The binder covers a largely helical surface of an archaeal KEOPS complex Pcc1-like subunit, where exposed hydrophobic side chains are bordered by polar and charged ones. It is a 114-residue nanobody (VHH), numbered sequentially along its chain rather than by an antibody scheme. All structures and binding changes described here are computed predictions, not experimental observations.

Target sequence: MKKAKIEIVFDCEEEAKLVENSVKPEVRDNVPKSKVGMQRESNLLFLFIESEDVSSLRAACNSYLKWVDTVIRLRREMENLRKTTSL

Starting binder sequence: QVQLVETGGGLVQPGGSLRLSCTASGFTVYTYPMTWYRQAPGKQRELVAVIFGRSGVTNYTDSVRGRFTISRDNTKNMVYLQMNSLKPEDTAVYYCNVYGNGSWGQGTQVTVSS

Here is the predicted structure of the unmutated complex.
Amino acid sequence: MKKAKIEIVFDCEEEAKLVENSVKPEVRDNVPKSKVGMQRESNLLFLFIESEDVSSLRAACNSYLKWVDTVIRLRREMENLRKTTSL
Amino acid sequence: QVQLVETGGGLVQPGGSLRLSCTASGFTVYTYPMTWYRQAPGKQRELVAVIFGRSGVTNYTDSVRGRFTISRDNTKNMVYLQMNSLKPEDTAVYYCNVYGNGSWGQGTQVTVSS
């Protein structure tokens, strides 16, 4: 049994909430060999990942961080467009 | 083979409404984020709306927030963009896409004019 705790610090609470809501269903449904928990406090998001072995743990961590990255990148694309329009 | 076909565009007066449809094939629309982009003449293509994976969480650029609604029908493998309170500034070709795909469909023209 191998465990990981991941703390992600976001720029603001709105970003953390968006990521939490977008990723939460992916956490529950998509990792049959791992147990995954999630908790948000303000601009902090905590992931708790427990897997049978290190290989499964790495795969689970990479999968969820990929989803987090996807949400952040799309949000930033919208923010960059807004900033460009404001100039 | 990923294919995305946009329909539902047209000519509409300011304040009017249109509903765009995106028919997807070659993948399942809830597996990755689905997006709507638009491109006005002489401008770069810009992201307008996104609906995230299984969660169905949505986000919008400020220029359309409160006026546009992205949605999907997982059983028909379709994505929609409900466009209300249309303005001349919304005139563009609208494209749907799946996040990470580098290919674009033909899009659907939306023209908002008096």

In the starting complex, binder CDR1 and CDR3 lie against the target helix bearing Trp67, Thr70 and Leu74. CDR2 reaches from that helix across to target Ser22, Pro25 and Glu26, while framework residues meet target Glu77, Met78, Leu81 and Arg82. Each design is made from, and compared with, the incumbent, meaning the best design so far.

## Design 1: position 55

The CDR2 mutation p.Ser55Ala probably impairs binding. Binder Ser55 rests against target Ser22 and Pro25 and hydrogen-bonds to the Ser22 backbone. Alanine lacks the hydroxyl, which may cost a polar anchor, but the variant cannot be reliably placed on the target, so its contacts are unknown. The starting design remains the incumbent.

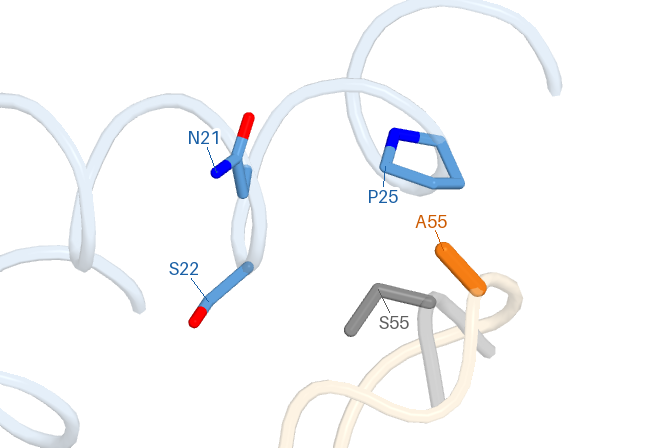
Close-up of p.Ser55Ala laid onto the earlier design's pose, with the old side chain gray, the new one orange and target Asn21, Ser22 and Pro25 blue. These views use one predicted model apiece and draw its polar contacts as dashes; only those that persist from model to model count as bonds in the text.

## Design 2: position 33

With p.Pro33Ala installed in CDR1, the nanobody is expected to be a superior binder. Proline sits against target Trp67, Thr70 and Leu74, whereas alanine only grazes them. Elsewhere, binder Phe52 gains contact with target Trp67, and binder Arg54 loses a hydrogen bond to target Asn30. Removing the proline ring may let the aromatic side chain settle closer to the tryptophan. This design becomes the incumbent.

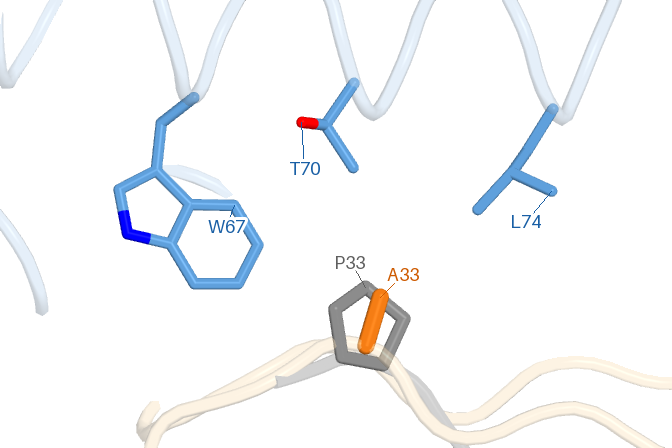
Close-up of p.Pro33Ala with target Trp67, Thr70 and Leu74.

## Design 3: position 32

For p.Tyr32Ser, also in CDR1, the computed verdict is stabilizing for binding. Both the large tyrosine and the small serine make only marginal contact with target Trp67, so the contacts do not explain the gain. The mutation is carried forward alongside p.Pro33Ala.

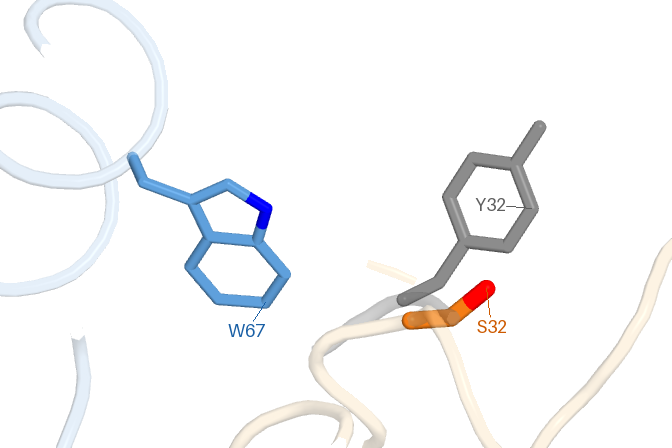
Close-up of p.Tyr32Ser with target Trp67.

## Design 4: positions 32 and 53

Together, p.Ser32Ile and p.Gly53Arg greatly weaken the modelled interaction with the target. In the incumbent, binder Ser32 brushes target Trp67, and Gly53 in CDR2 brushes target Glu26 and Trp67. The variant has no dependable pose. Both mutations add bulk, and replacing glycine also restricts the backbone, but neither can be blamed individually. Neither is kept.

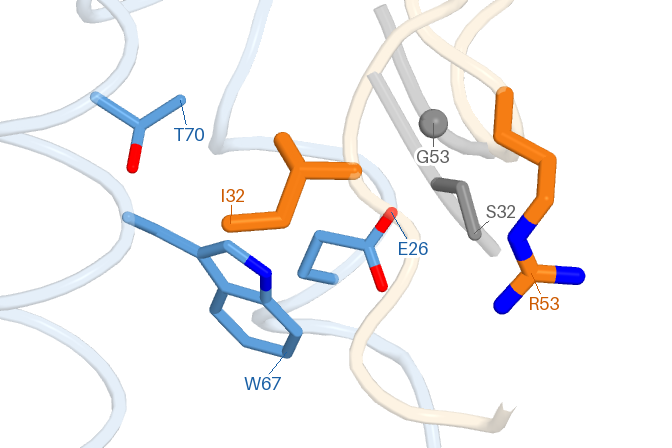
Close-up of p.Ser32Ile and p.Gly53Arg with target Glu26, Trp67 and Thr70.

## Design 5: position 54

The CDR2 variant p.Arg54Val gives a predicted loss of affinity. Binder Arg54 lies along target Glu26, forming a salt bridge and a backbone hydrogen bond with it. Valine keeps the backbone bond and touches target Glu26 and Asp29, but cannot pair with a charge. Its short side chain apparently offers too little in exchange, and arginine stays.

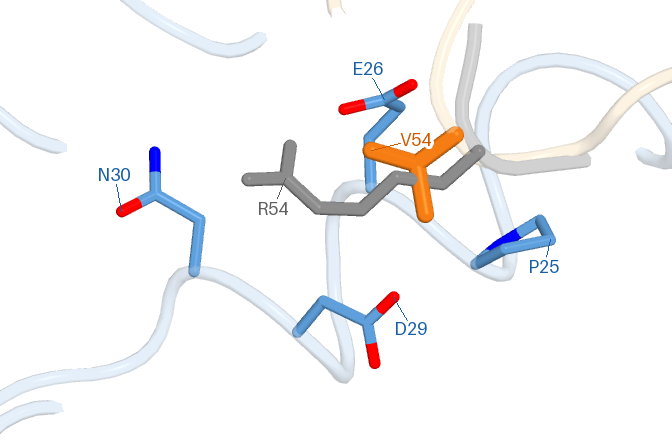
Close-up of p.Arg54Val with target Pro25, Glu26, Asp29 and Asn30.

## Design 6: position 54

The mutation p.Arg54Ala probably impairs binding severely. All of the arginine's interactions with target Glu26 disappear, including the backbone hydrogen bond, and alanine touches target Val27 instead. Binder Ser55 also loses contact with target Pro25. A methyl group seems too small to keep this part of the loop seated. The incumbent is unchanged.

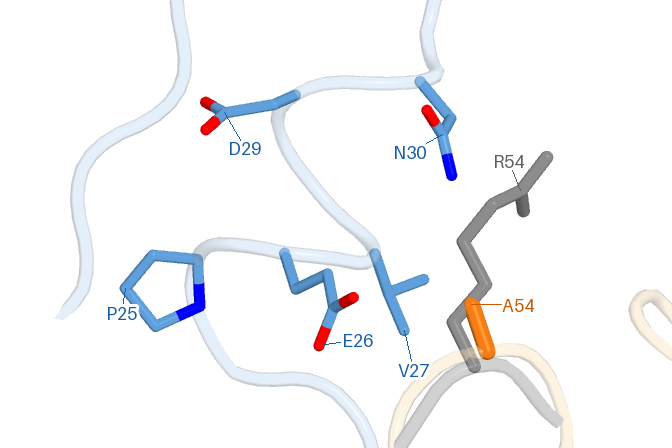
Close-up of p.Arg54Ala with target Pro25, Glu26, Val27, Asp29 and Asn30.

## Design 7: positions 54 and 99

With p.Arg54Leu and p.Tyr99Gln installed, the nanobody is predicted to be a far inferior binder. Leucine gives up the hold on target Glu26 and only skims target Pro25. In CDR3, binder Tyr99 covers target Thr70, Arg73 and Leu74, of which glutamine retains just Thr70. Separate parts of the interface thin out at once, so the loss cannot be apportioned. Both mutations are discarded.

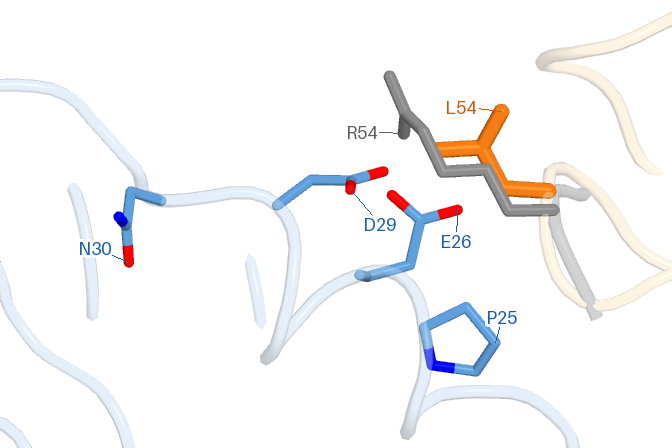
Close-up of p.Arg54Leu with target Pro25, Glu26, Asp29 and Asn30.

## Design 8: position 55

For p.Ser55Phe, the computed verdict is strongly destabilizing for binding. Serine fits against target Ser22 and Pro25, whereas phenylalanine makes only glancing contact with Pro25. Binder Arg54 also stops packing against target Glu26. A larger side chain that makes less contact suggests that the ring does not fit and displaces the loop. Serine is retained.

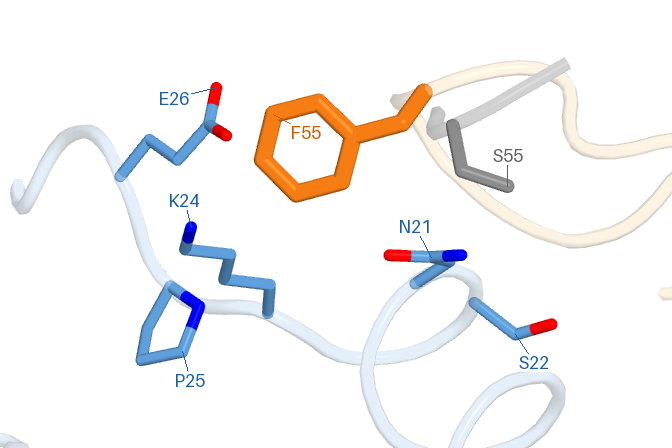
Close-up of p.Ser55Phe with target Asn21, Ser22, Lys24, Pro25 and Glu26.

## Design 9: positions 55 and 99

The pair p.Ser55Glu and p.Tyr99Gln is expected to weaken the interaction greatly. No trustworthy pose emerges to show what replaces the contacts of binder Ser55 with target Ser22 and Pro25, or of binder Tyr99 with target Thr70, Arg73 and Leu74. Glutamate could be too long, or be repelled by target Glu26, and glutamine lacks a flat aromatic face. Either could contribute, and the incumbent stands.

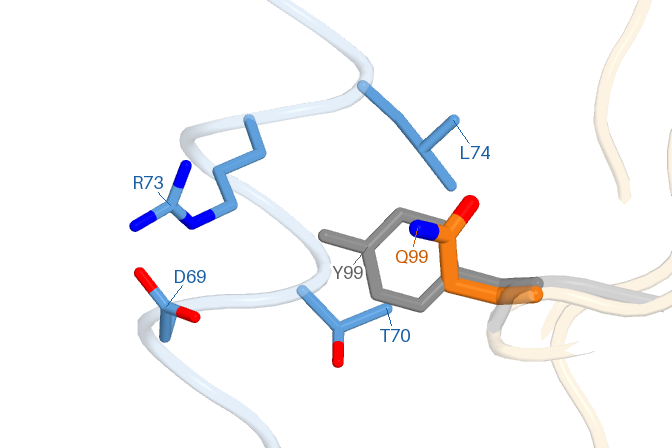
Close-up of p.Tyr99Gln laid onto the earlier design's pose, with target Asp69, Thr70, Arg73 and Leu74.

## Design 10: position 99

The variant p.Tyr99Phe has a predicted affinity about equal to the incumbent's. Phenylalanine covers target Thr70, Arg73 and Leu74 just as tyrosine does. The ring therefore appears to provide the packing, with little help from the hydroxyl. With no clear gain, tyrosine stays.

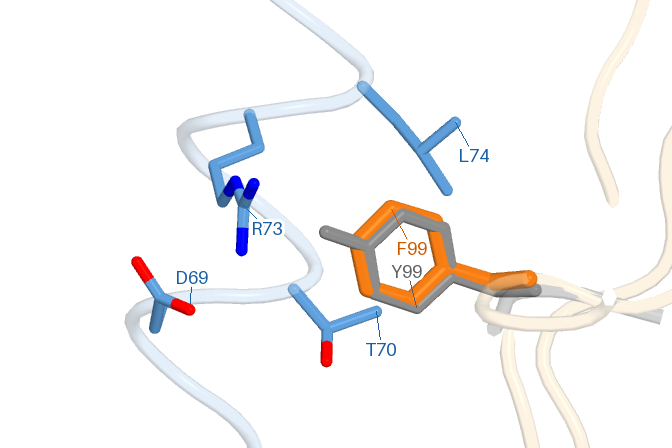
Close-up of p.Tyr99Phe with target Asp69, Thr70, Arg73 and Leu74.

## Design 11: positions 52 and 59

The CDR2 mutations p.Phe52Tyr and p.Asn59Thr together probably improve binding. Tyrosine preserves the phenylalanine's contacts with target Ser22, Trp67, Val71 and Leu74. Threonine keeps the asparagine's contact with target Met78 and adds target Leu18, while binder Val50 shifts from target Met78 to Leu74. The threonine methyl may suit this nonpolar patch better than an amide, although neither mutation is tested alone. Both enter the new incumbent.

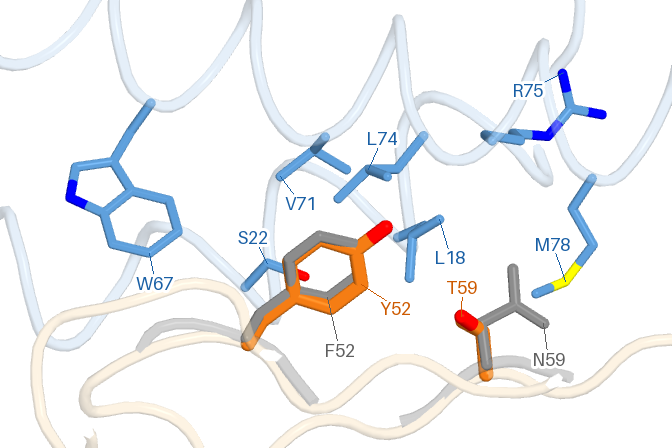
Close-up of p.Phe52Tyr and p.Asn59Thr with target Leu18, Ser22, Trp67, Val71, Leu74, Arg75 and Met78.

## Design 12: position 52

With p.Tyr52Leu installed, the nanobody is expected to be a much poorer binder. Tyrosine spans target Ser22, Trp67, Val71 and Leu74, but leucine reaches only Val71. Binder Thr35 loses target Leu74, binder Thr59 loses target Leu18, and binder Ser55 loses its hydrogen bond to the target Ser22 backbone. Binder Arg54 does pick up target Asp29. The shorter, branched side chain seems to underfill the site and unsettle the surrounding interface, and it is not adopted.

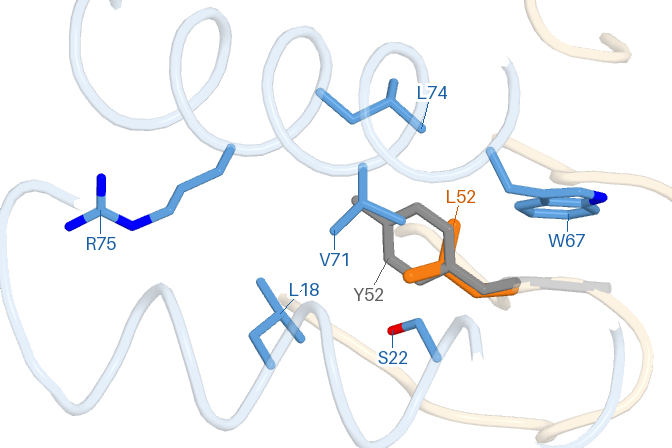
Close-up of p.Tyr52Leu with target Leu18, Ser22, Trp67, Val71, Leu74 and Arg75.

## Design 13: position 52

For p.Tyr52Met, the computed verdict is destabilizing for binding. Methionine still reaches target Ser22, Val71 and Leu74, but misses Trp67. Binder Thr35 again loses target Leu74, while binder Arg54 and Thr61 gain target Pro25 and Leu81, respectively. A long, flexible chain may fill the site better than leucine without matching an aromatic ring. Tyrosine is kept.

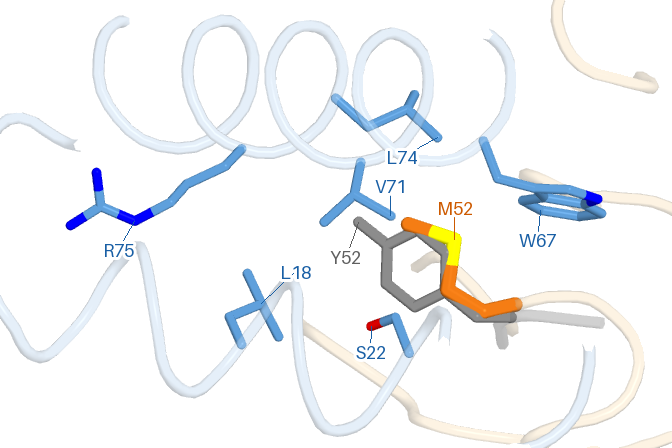
Close-up of p.Tyr52Met with target Leu18, Ser22, Trp67, Val71, Leu74 and Arg75.

## Design 14: position 32

The mutation p.Ser32Arg leaves the modelled interaction with the target essentially unchanged. Like serine, arginine makes only slight contact with target Trp67. Tolerance of a long, charged side chain suggests a peripheral position, and argues against size alone as the reason for serine's earlier advantage over tyrosine. The incumbent keeps serine.

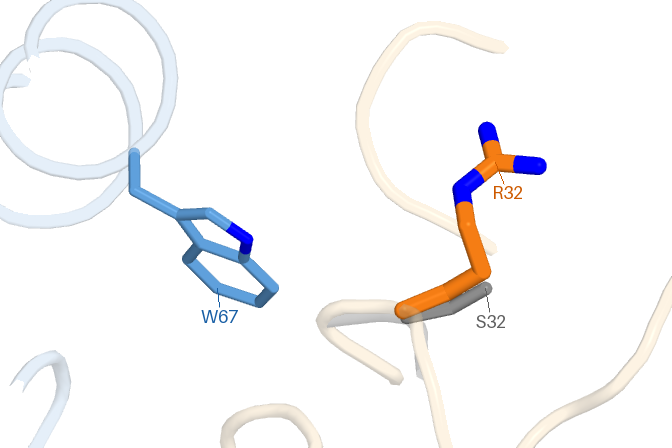
Close-up of p.Ser32Arg with target Trp67.

## Design 15: positions 54 and 99

Combining p.Arg54Tyr with p.Tyr99Ile gives a large predicted loss of affinity. The first removes the charge that pairs with target Glu26, and the second removes the ring covering target Thr70, Arg73 and Leu74. The modelled complex is too uncertain to reveal new contacts, and the two effects cannot be separated. Neither mutation is carried forward.

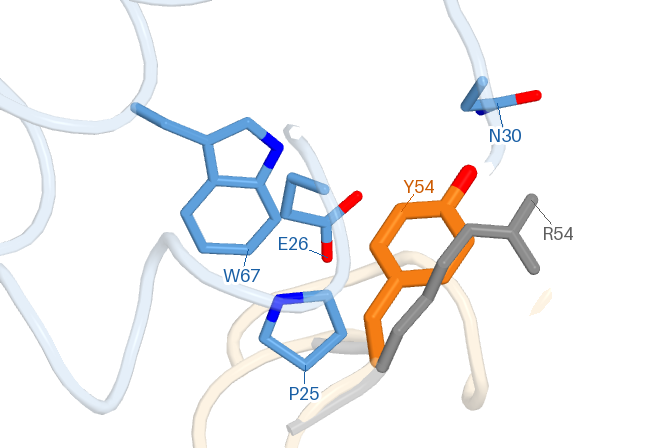
Close-up of p.Arg54Tyr laid onto the earlier design's pose, with target Pro25, Glu26, Asn30 and Trp67.

## Design 16: position 52

The mutation p.Tyr52Arg probably impairs binding severely. It replaces the ring lying among target Ser22, Trp67, Val71 and Leu74, and no convincing binding arrangement results. Burying a charge in this mostly hydrophobic site would be costly, which is a plausible explanation. The incumbent is retained.

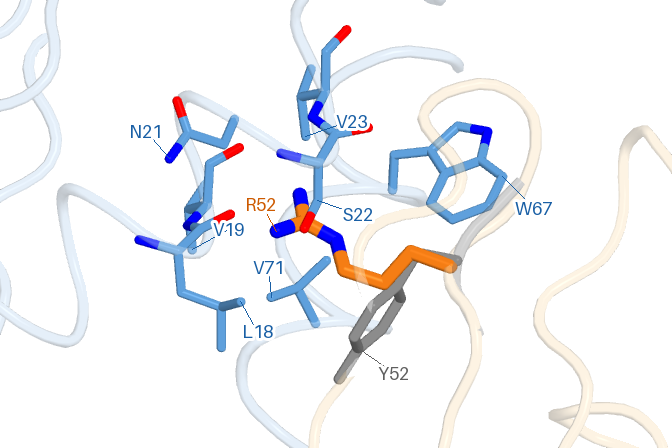
Close-up of p.Tyr52Arg laid onto the earlier design's pose, with target Leu18, Val19, Asn21, Ser22, Val23, Trp67 and Val71.

## Design 17: position 54

With p.Arg54Phe installed, the nanobody is predicted to be a roughly equivalent binder. The salt bridge, backbone hydrogen bond and packing with target Glu26 all go, as does the contact between binder Ser55 and target Pro25. Phenylalanine lies against target Arg28 and Asp29 instead. The salt bridge thus appears replaceable when a large side chain finds enough alternative surface. Arginine remains in the incumbent.

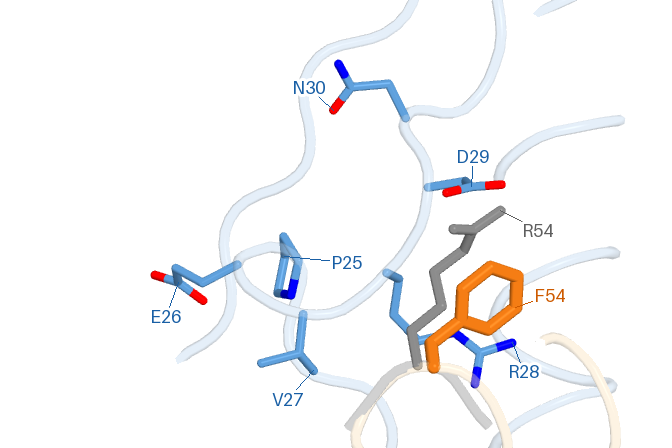
Close-up of p.Arg54Phe with target Pro25, Glu26, Val27, Arg28, Asp29 and Asn30.

## The resulting binder and its target

The best design overall is design 11, which carries p.Tyr32Ser, p.Pro33Ala, p.Phe52Tyr and p.Asn59Thr. It is predicted to bind far better than the starting design, and its interface is modelled with confidence.

Final binder sequence: QVQLVETGGGLVQPGGSLRLSCTASGFTVYTSAMTWYRQAPGKQRELVAVIYGRSGVTTYTDSVRGRFTISRDNTKNMVYLQMNSLKPEDTAVYYCNVYGNGSWGQGTQVTVSS

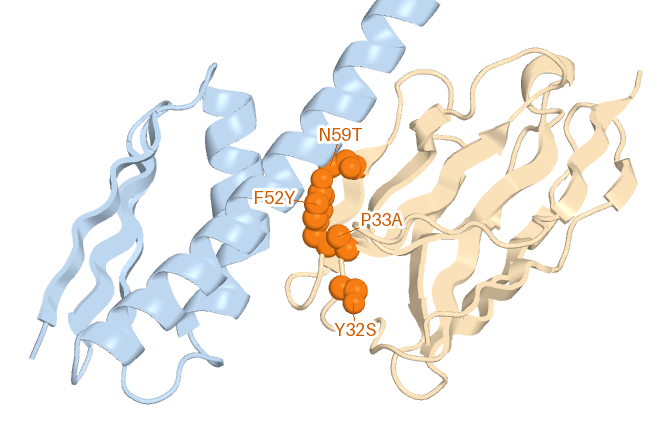
The whole final complex, with the target pale blue, the binder pale orange and the side chains that differ from the start shown as orange spheres.

The predictions favor aromatic packing on the target's hydrophobic helical face. Binder position 52 does best with an aromatic ring spanning target Ser22, Trp67, Val71 and Leu74. Position 99 accepts tyrosine or phenylalanine over target Thr70, Arg73 and Leu74. Around these rings, the models prefer alanine to proline at 33 and serine to tyrosine at 32. Threonine at 59 reaches target Leu18 and Met78, though its benefit is seen only together with Tyr52.

Near target Ser22 and Pro25, the predictions favor a small, hydroxyl-bearing serine at binder position 55. Position 54 is best served by arginine paired with target Glu26, or about equally by phenylalanine against target Arg28 and Asp29. The binder framework completes the modelled interface, with Tyr37 hydrogen-bonded to target Glu77, Leu47 against target Met78, Glu46 against target Leu81 and Asp62 paired with target Arg82. These framework positions are not varied, so their importance is untested.

The predictions disfavor leucine, methionine and arginine at binder position 52, short nonpolar side chains at 54, and either hydroxyl loss or a bulky ring at 55. Replacing Gly53 or removing the ring at 99 also warrants caution, although those changes appear only in combination with other mutations.